The starting design was an 83-residue helical minibinder directed at a DUF985 domain-containing protein from Gammaproteobacteria. Modelling found no reliable way for it to sit on the target. All structures here are computed, and every binding outcome is a prediction drawn from those modelled complexes.

Target: MSHKIENEELMLINKYKLQPHPEGGYFSQIYKSADTVKPLDCRYHNEQRSASTSIYYLLEKNDYSAWHRLNSDELWHFYKGSPLSIYVIDKCGTLSSHLLGDPLITSNANFQVCIKAGNYFAAKNTDKSSYSFVSCTVSPGFEYTDFELADKNELIDNFPQHESTIKRFARQM

Starting binder: MSAEELIRKLSKMVQDLDNINFRPIRKVFRQVMRELRKEGDRRERRRLLRRLRFVLKMFAIVNGSQEAKDILALFERLAKELQ

Here is the predicted structure of the unmutated complex.
């Protein structure tokens, strides 16, 4: 059975030309809107942005998406594999979790989860024997300047009450 | 080589990237480097260096050229000097 799952993982990586991501996992951008928008919120500095961008994202069975944040909302859409736990620390320091997956198989899962702009989040598949394959859509579209990979010590300093959870998904650079 | 010399060399290498697909990378690089020159707070400097490291790693992964790898290597030397 693990051979079949490993074959699926390799097939997806090869089919979609997935590349390693510094946060963890593999990705490829599959869509960038040709339409541009000028978001009203001041965090975009009155600059034009692509209306939307989307990636495929694959997380291997023993990997995780390390703590990071974006300047835009990010929608996660489940496709196949293990359910994926998404942990979120909001600006008030509240830790919450979401289960991304097929609710017809895993009743407390949802096919789609939205991560609000500015919140720190990390993700890990729940089945250690399987990958997770999803898409992530950012709107207004992703820009490299928006992405921030969290530093473990700084994140703990800001949210010491969550130290143990932060340590689980912190990544050395 | 001093941090100032590394910044100058790195800035020129990034500026000389003429391919239109590199325009977003150049924009991000210039924005971060401008803020690094102003920022004296050690915590903010480390945050800016992490953001720039992410961008340059993504550039090296997606582009794959020796030029992209050289830019990343030079940045790591600069980050060490600014520690």
């Amino acid at each position: 059975m693990s051979h079949k799952i490993e074959n699926e993982e390799l097939m997806l990586i090869n089919k979609y030309k997935l590349q390693p991501h510094p946060e963890g996992g593999y990705f490829s951008q599959i869509y960038k809107s040709a339409d541009t928008v000028k978001p009203l919120d001041c965090r975009y500095h009155n600059e034009q942005r692509s209306a939307s961008t989307s990636i495929y994202y694959l997380l291997e069975k023993n990997d995780y998406s390390a703590w990071h944040r974006l300047n835009s909302d990010e929608l996660w859409h489940f496709y196949k594999g293990s359910p994926l736990s998404i942990y979120v620390i909001d600006k008030c320091g509240t830790l919450s979790s979401h289960l991304l997956g097929d609710p017809l198989i895993t009743s407390n899962a949802n096919f789609q989860v939205c991560i609000k702009a500015g919140n720190y989040f990390a993700a890990k598949n729940t089945d250690k024997s399987s990958y997770s394959f999803v898409s992530c859509t950012v709107s207004p579209g992703f820009e490299y300047t928006d992405f921030e990979l969290a530093d473990k010590n700084e994140l703990i300093d800001n949210f010491p009450q969550h130290e143990s959870t932060i340590k689980r998904f912190a990544r050395q650079m | 080589m001093s941090a100032e010399e590394l910044i100058r060399k790195l800035s020129k290498m990034v500026q000389d990237l003429d391919n239109i697909n590199f325009r977003p990378i150049r924009k991000v690089f210039r924005q971060v480097m401008r803020e690094l020159r102003k920022e004296g707070d050690r915590r903010e400097r480390r945050r800016l260096l992490r953001r720039l490291r992410f961008v340059l790693k993504m550039f090296a992964i997606v582009n794959g050229s020796q030029e992209a790898k050289d830019i990343l290597a030079l940045f790591e030397r600069l980050a060490k000097e600014l520690q």

Each variant was compared with the reference, the best design up to that point. Swapped residues always belong to the binder.

## Variant 1: two arginines

Arg43Lys + Arg51Glu changed two helix 3 residues with no defined target partners, keeping one positive charge and reversing the other. The variant underperformed the starting design in silico and still lacked a dependable placement.

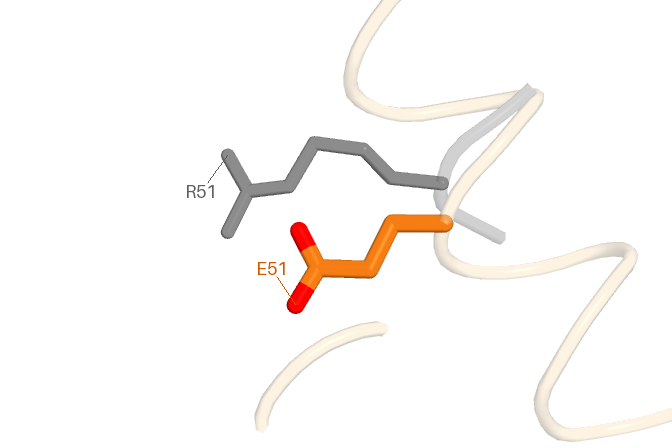
Arg51Glu, with the old binder overlaid on the new pose, has the old side chain gray and the new orange; target residues, blue in close-ups, are too distant to appear. The close-ups each come from a single predicted structure, whose polar contacts are dashed; only those that persist from model to model count as bonds in the text.

## Variant 2: leucine and tyrosine

Arg47Leu + Arg51Tyr replaced helix 3 arginines, neither with a known contact, with uncharged side chains. The pair was expected to hurt binding. The added hydrophobic surface did not settle the pose.

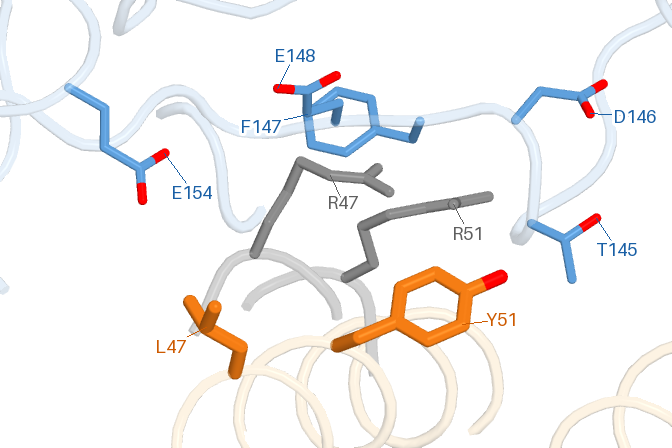
Arg47Leu + Arg51Tyr is shown with target residues Thr145 to Glu148 and Glu154.

## Variant 3: glutamate and lysine

Arg43Glu + Arg51Lys reversed the charge at 43 and kept it at 51, where partners remained undefined. Predicted binding was essentially unchanged, and the placement stayed uncertain.

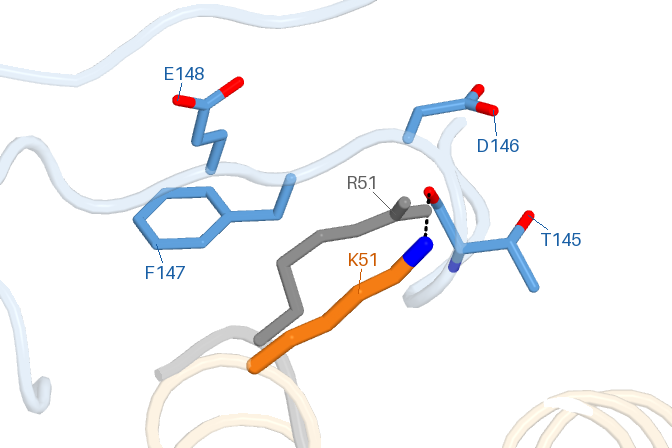
Arg51Lys is shown with target residues Thr145 to Glu148.

## Variant 4: charge on helix 3

Arg43Glu + Lys57Asn removed two positive side chains with no established contacts. This variant underperformed in silico. Without a trustworthy pose, no contact could explain why.

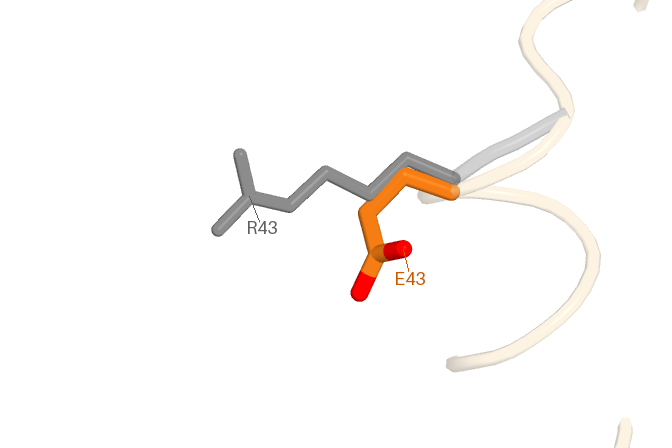
Arg43Glu is shown with the old binder overlaid on the new pose and no target residue in range.

## Variant 5: the middle of helix 3

Arg50Lys + Phe54Pro altered two more residues without assigned partners. The swaps were expected to hurt, and the pose remained unresolved. Proline lacks the backbone NH that a helix uses for hydrogen bonding, so it may have disturbed helix 3.

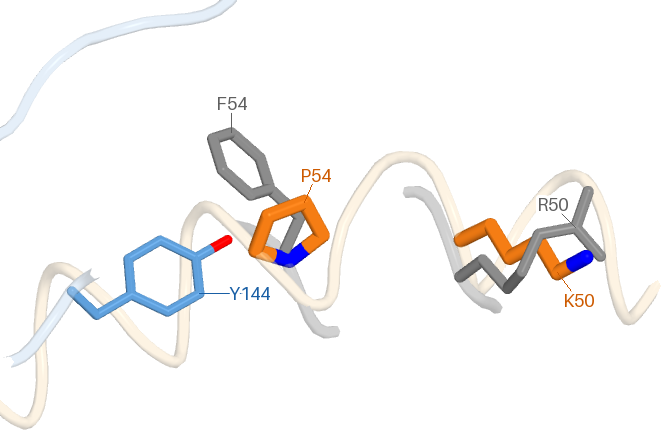
Arg50Lys + Phe54Pro is shown near target Tyr144, with the old binder overlaid on the new pose.

## Variant 6: helices 3 and 4

Arg51Lys + Leu74Glu paired a conservative swap with a new acid on helix 4; neither old residue had a defined contact. The variant outperformed the starting design by a wide margin in silico and became the reference.

The binder now had a credible pose, with Lys51 hydrogen bonding to the backbone of target Thr145 and Glu74 making no lasting target contact. Lysine suits such a bond because its flexible chain can bring a donor to a backbone carbonyl. Yet Lys51 had brought no gain alongside Glu43 in variant 3, so the credit could not go to it alone.

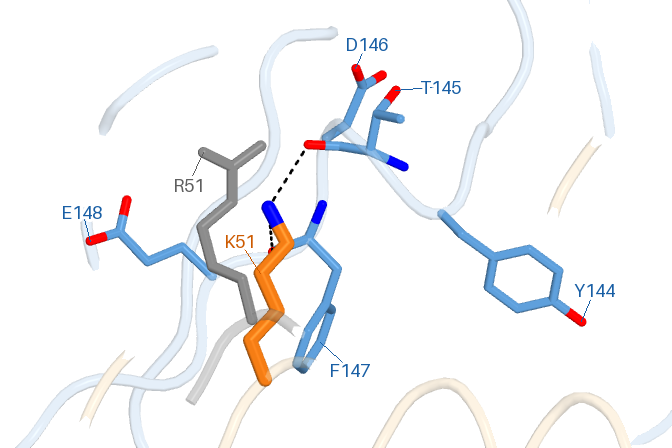
Arg51Lys is shown with target residues Tyr144 to Glu148.

## Variant 7: amides to acids

Gln15Glu + Asn63Asp changed residues on helices 1 and 3 that had no steady hold on the target. The result was about level with the reference in silico. Neither acid found a partner, which probably explained the tolerance.

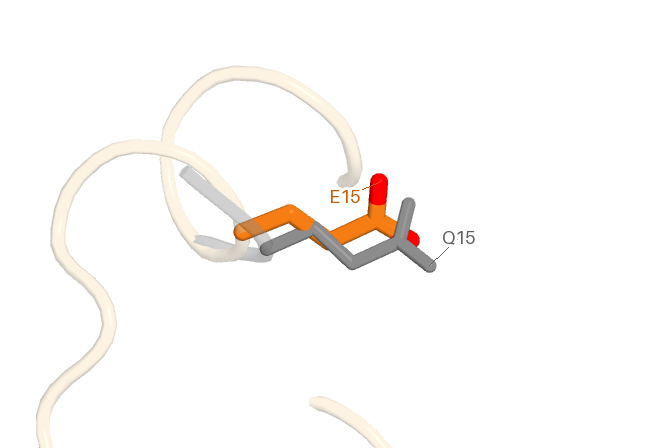
Gln15Glu is shown with no target residue close enough to draw.

## Variant 8: two basic residues

Lys27Arg + Arg43Asn altered two sources of salt bridges. Lys27, on helix 2, had paired with target Glu47 and Glu143 and rested against Thr145, while Arg43 had paired with target Asp157. The variant underperformed in silico.

Arg27 kept only Glu143, Asn43 merely grazed target Glu154, and binder Lys57 lost contact with target Pro22. Reduced charge pairing with this acidic surface was a plausible cause.

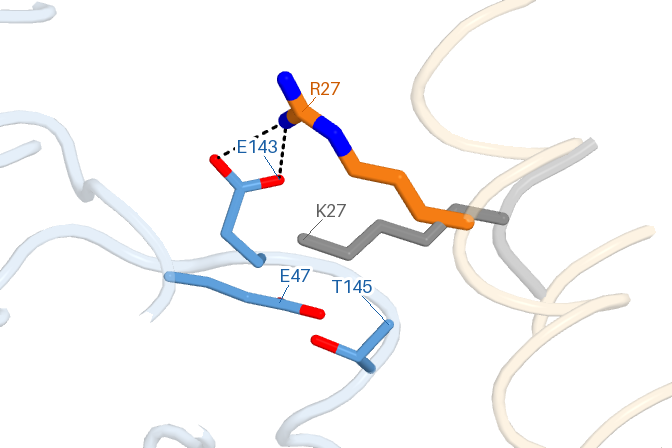
Lys27Arg is shown with target Glu47, Glu143 and Thr145.

## Variant 9: positions 15 and 61

Gln15Glu + Ile61Thr changed the unengaged glutamine and a helix 3 isoleucine that lay against target Gln19 and Pro22, its backbone hydrogen bonding to Gln19. Predicted binding held roughly steady. The smaller, more polar Thr61 retained only the packing with Gln19, and Glu15 stayed unengaged, suggesting that the lost contacts mattered little in this pose.

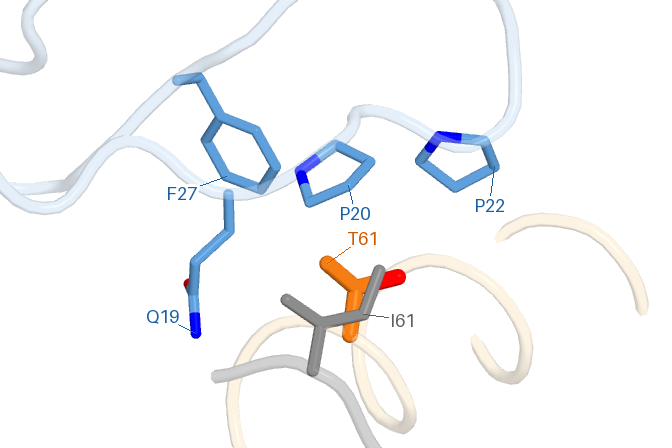
Ile61Thr is shown with target Gln19, Pro20, Pro22 and Phe27.

## Variant 10: a lysine and a phenylalanine

Lys27Phe + Phe54Leu replaced the lysine bridging target Glu47 and Glu143 and a ring nestled against target His21, Pro22, Glu23 and Phe147. The pair was expected to hurt severely, and the binder no longer had a reliable placement. Phenylalanine cannot form salt bridges and leucine offers no broad aromatic face; either loss could have been responsible.

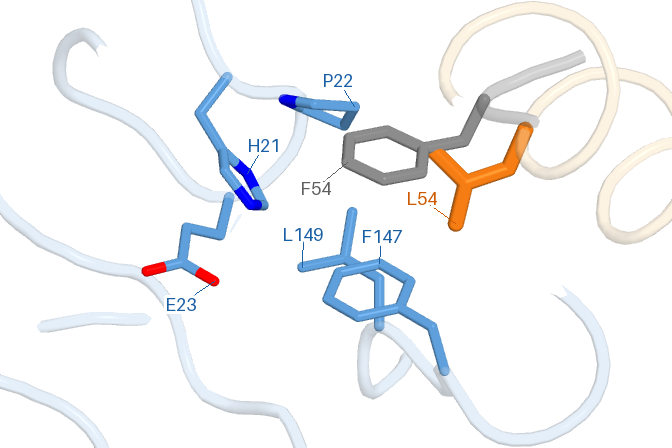
Phe54Leu is shown with target His21, Pro22, Glu23, Phe147 and Leu149.

## Variant 11: two aspartates

Asn21Asp + Glu67Asp changed a loop residue and a helix 4 residue, neither in steady contact with the target. In silico, the variant far outperformed the reference and replaced it, carrying Lys51 and Glu74 forward.

Neither aspartate engaged the target, but the pose shifted. Binder Arg8, on helix 1, gained a salt bridge to target Glu47 and contacts with His45 and Thr145. Binder Lys27 gave up its salt bridges, and binder Pro24 left target Tyr144. The effect was presumably indirect, and the contacts did not reveal which swap caused it.

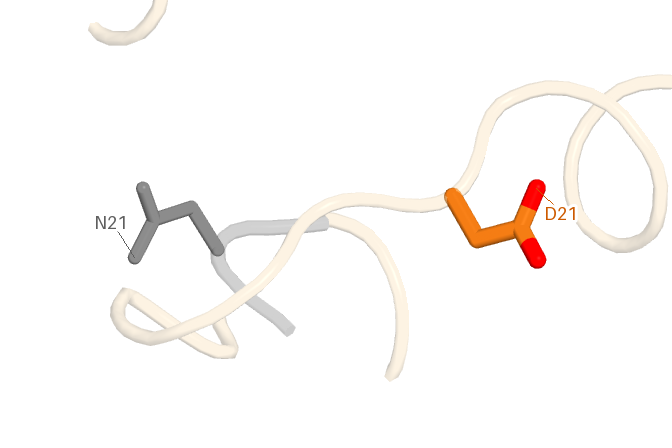
Asn21Asp is shown with the old binder overlaid on the new pose and no target residue nearby.

## Variant 12: an arginine and a methionine

Arg8Gln + Met58Val changed the newly engaged arginine and a helix 3 methionine that touched target His21, Pro22, Phe27 and Tyr144. The variant underperformed badly in silico.

Gln8 hydrogen bonded to target Glu143 and Thr145 but lost Glu47 and His45. Val58 reached only Pro22 and Tyr144, and the hydrogen bond from binder Lys51 disappeared. Lost charge pairing and a shorter hydrophobic reach may both have contributed.

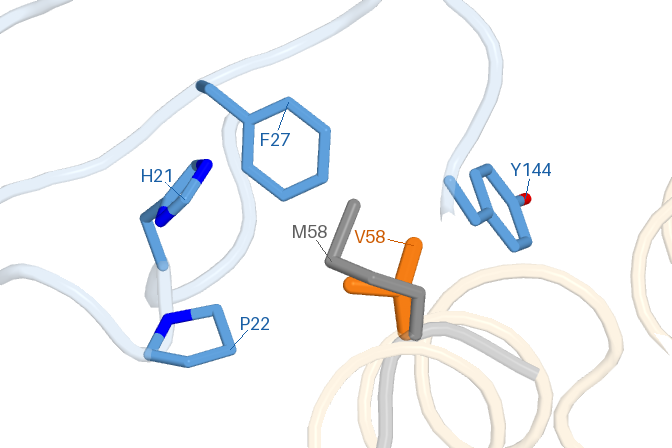
Met58Val is shown with target His21, Pro22, Phe27 and Tyr144.

## Variant 13: larger hydrophobic residues

Val55Leu + Met58Trp enlarged the helix 3 valine lying against target Tyr144 and the neighboring methionine in the aromatic patch. The swaps were expected to hurt greatly.

Both new residues kept the old partners, and binder Arg50 gained contact with target Asp151. However, the hydrogen bonds from binder Gln15 to the target's Tyr144 backbone and from binder Ile61 to target Gln19 were lost, as was Arg8's contact with Thr145. The extra bulk may have pushed the surrounding interface apart.

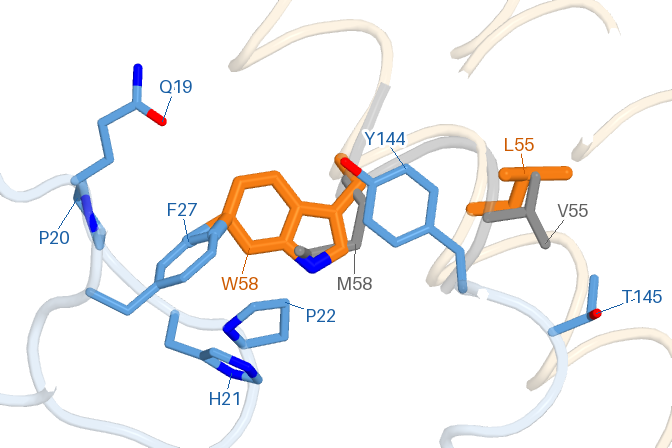
Val55Leu + Met58Trp is shown with target Gln19 to Pro22, Phe27, Tyr144 and Thr145.

## Variant 14: positions 50 and 55

Arg50Met + Val55Trp replaced an arginine paired with target Glu154 and the valine against Tyr144. This design fell far short of the reference in silico.

Met50 lay against target Asp151 with no salt bridge, while Trp55 touched Tyr144 and Thr145. Binder Arg46 and Arg47 gained bridges to target Asp151 and Glu148, respectively, but Arg8, Val14 and Gln15 each lost contact with part of the target's Glu143 to Thr145 stretch. Bulk at 55 may have displaced helix 1, compounding the lost charge.

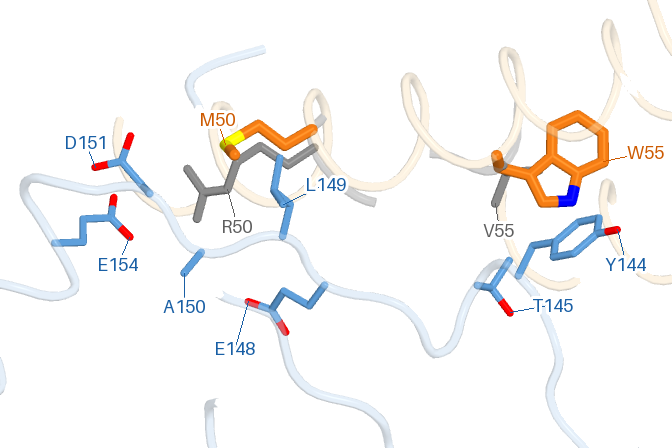
Arg50Met + Val55Trp is shown with target Tyr144, Thr145, Glu148, Asp151 and Glu154.

## Variant 15: near the target's C-terminus

Arg53Lys + Lys57Gln changed two helix 3 residues resting on target Met173. The swaps were expected to make little difference. Lys53 only brushed Met173, and Gln57 lay against target Pro22 instead, suggesting that close contact with the terminal methionine was dispensable.

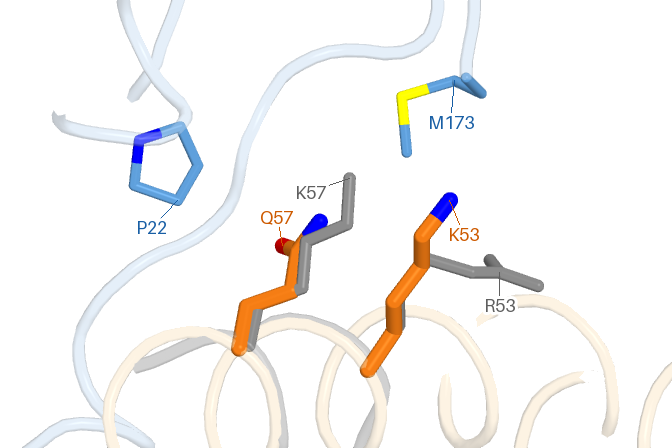
Arg53Lys + Lys57Gln is shown with target Pro22 and Met173.

## Variant 16: two hydroxyl side chains

Ser11Tyr + Val62Thr replaced a helix 1 serine that skimmed target Tyr144 and Thr145 and a helix 3 valine against target Phe27. The variant underperformed by a large margin in silico.

Tyr11 spread across target Glu143 to Thr145, and binder Arg50 gained contacts with Glu148, Leu149 and Asp151. But binder Lys12 lost its bridge to Glu143, Val14 and Gln15 lost packing, and Thr62 left Phe27, barely reaching Tyr144. The tyrosine may have crowded out its neighbors, while threonine was probably a poorer match for an aromatic ring.

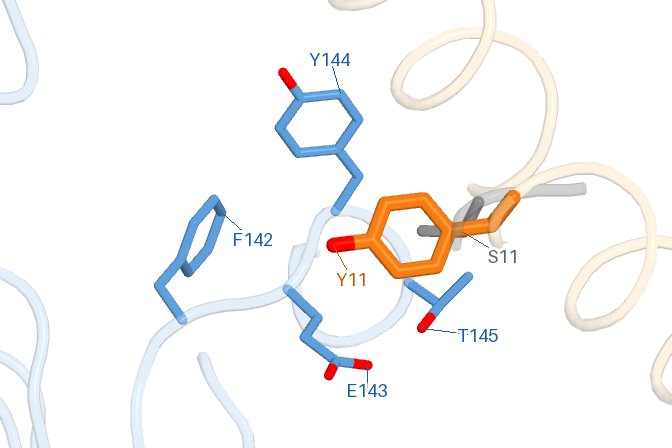
Ser11Tyr is shown with target Phe142 to Thr145.

## Variant 17: positions 14 and 51

Val14Ile + Lys51Pro changed a helix 1 valine touching target Tyr144 and the lysine bonded to the Thr145 backbone. The pair was expected to hurt.

Ile14 kept Tyr144, but Pro51 made no lasting contact and binder Arg8 slipped off Thr145, although binder Asp16 gained a bridge to target Lys32. Proline could not supply the hydrogen bond and may also have strained helix 3.

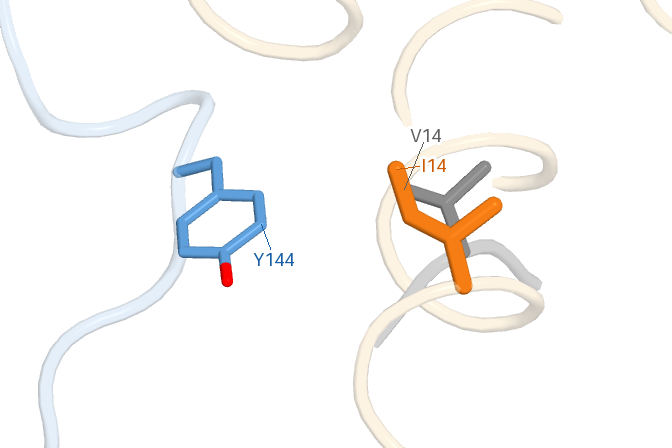
Val14Ile is shown with target Tyr144.

## Variant 18: beside Thr145

Ser11Pro + Lys51Glu changed the serine lightly touching target Tyr144 and Thr145 and the lysine bonded to Thr145. The variant underperformed heavily in silico and had no dependable pose. Proline may have distorted helix 1, and glutamate replaced a hydrogen bond donor with a negative charge near an acidic stretch.

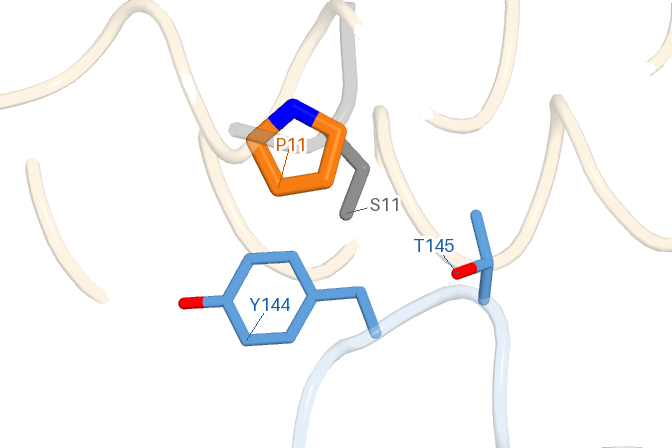
Ser11Pro is shown with target Tyr144 and Thr145, the variant overlaid on the reference's pose.

## The final design

Variant 11 was the best overall, carrying Asn21Asp + Arg51Lys + Glu67Asp + Leu74Glu. It far outperformed the starting design in silico, with a confidently predicted interface built from helices 1 and 3.

Final binder: MSAEELIRKLSKMVQDLDNIDFRPIRKVFRQVMRELRKEGDRRERRRLLRKLRFVLKMFAIVNGSQDAKDILAEFERLAKELQ

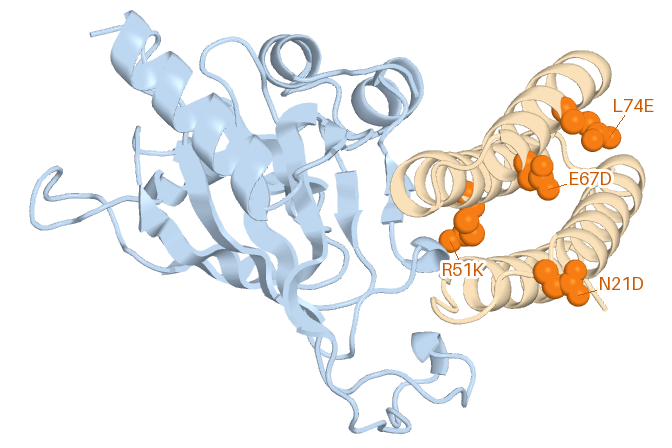
The final complex has the target in pale blue, the binder in pale orange and the side chains changed from the start as orange spheres.

## What the target wants

The predictions favored a closely fitted hydrophobic center over target His21, Pro22, Phe27, Tyr144 and Phe147. The binder supplied an aromatic ring at 54, a flexible methionine at 58, compact valines at 14, 55 and 62, and isoleucine at 61, with a small serine at 11 leaving room for its neighbors.

Around that center, they favored positive side chains facing target acids: Arg8 at Glu47, Lys12 at Glu47 and Glu143, and Arg50 at Glu154. Binder Lys51 and Gln15 hydrogen bonded to the target backbone at Thr145 and Tyr144. Positions 53 and 57 looked permissive, whereas the tolerance at 15 and 61 was seen only before the pose shifted. The acids at 21, 67 and 74 made no steady contact but arrived with the large predicted gains.

The models argued against helical prolines, extra bulk at 11, 55 or 58, smaller residues at 54 or 58, a polar residue at 62, and loss of positive charge at 8, 50 or 51. Because swaps came in pairs, each of these preferences remains an inference.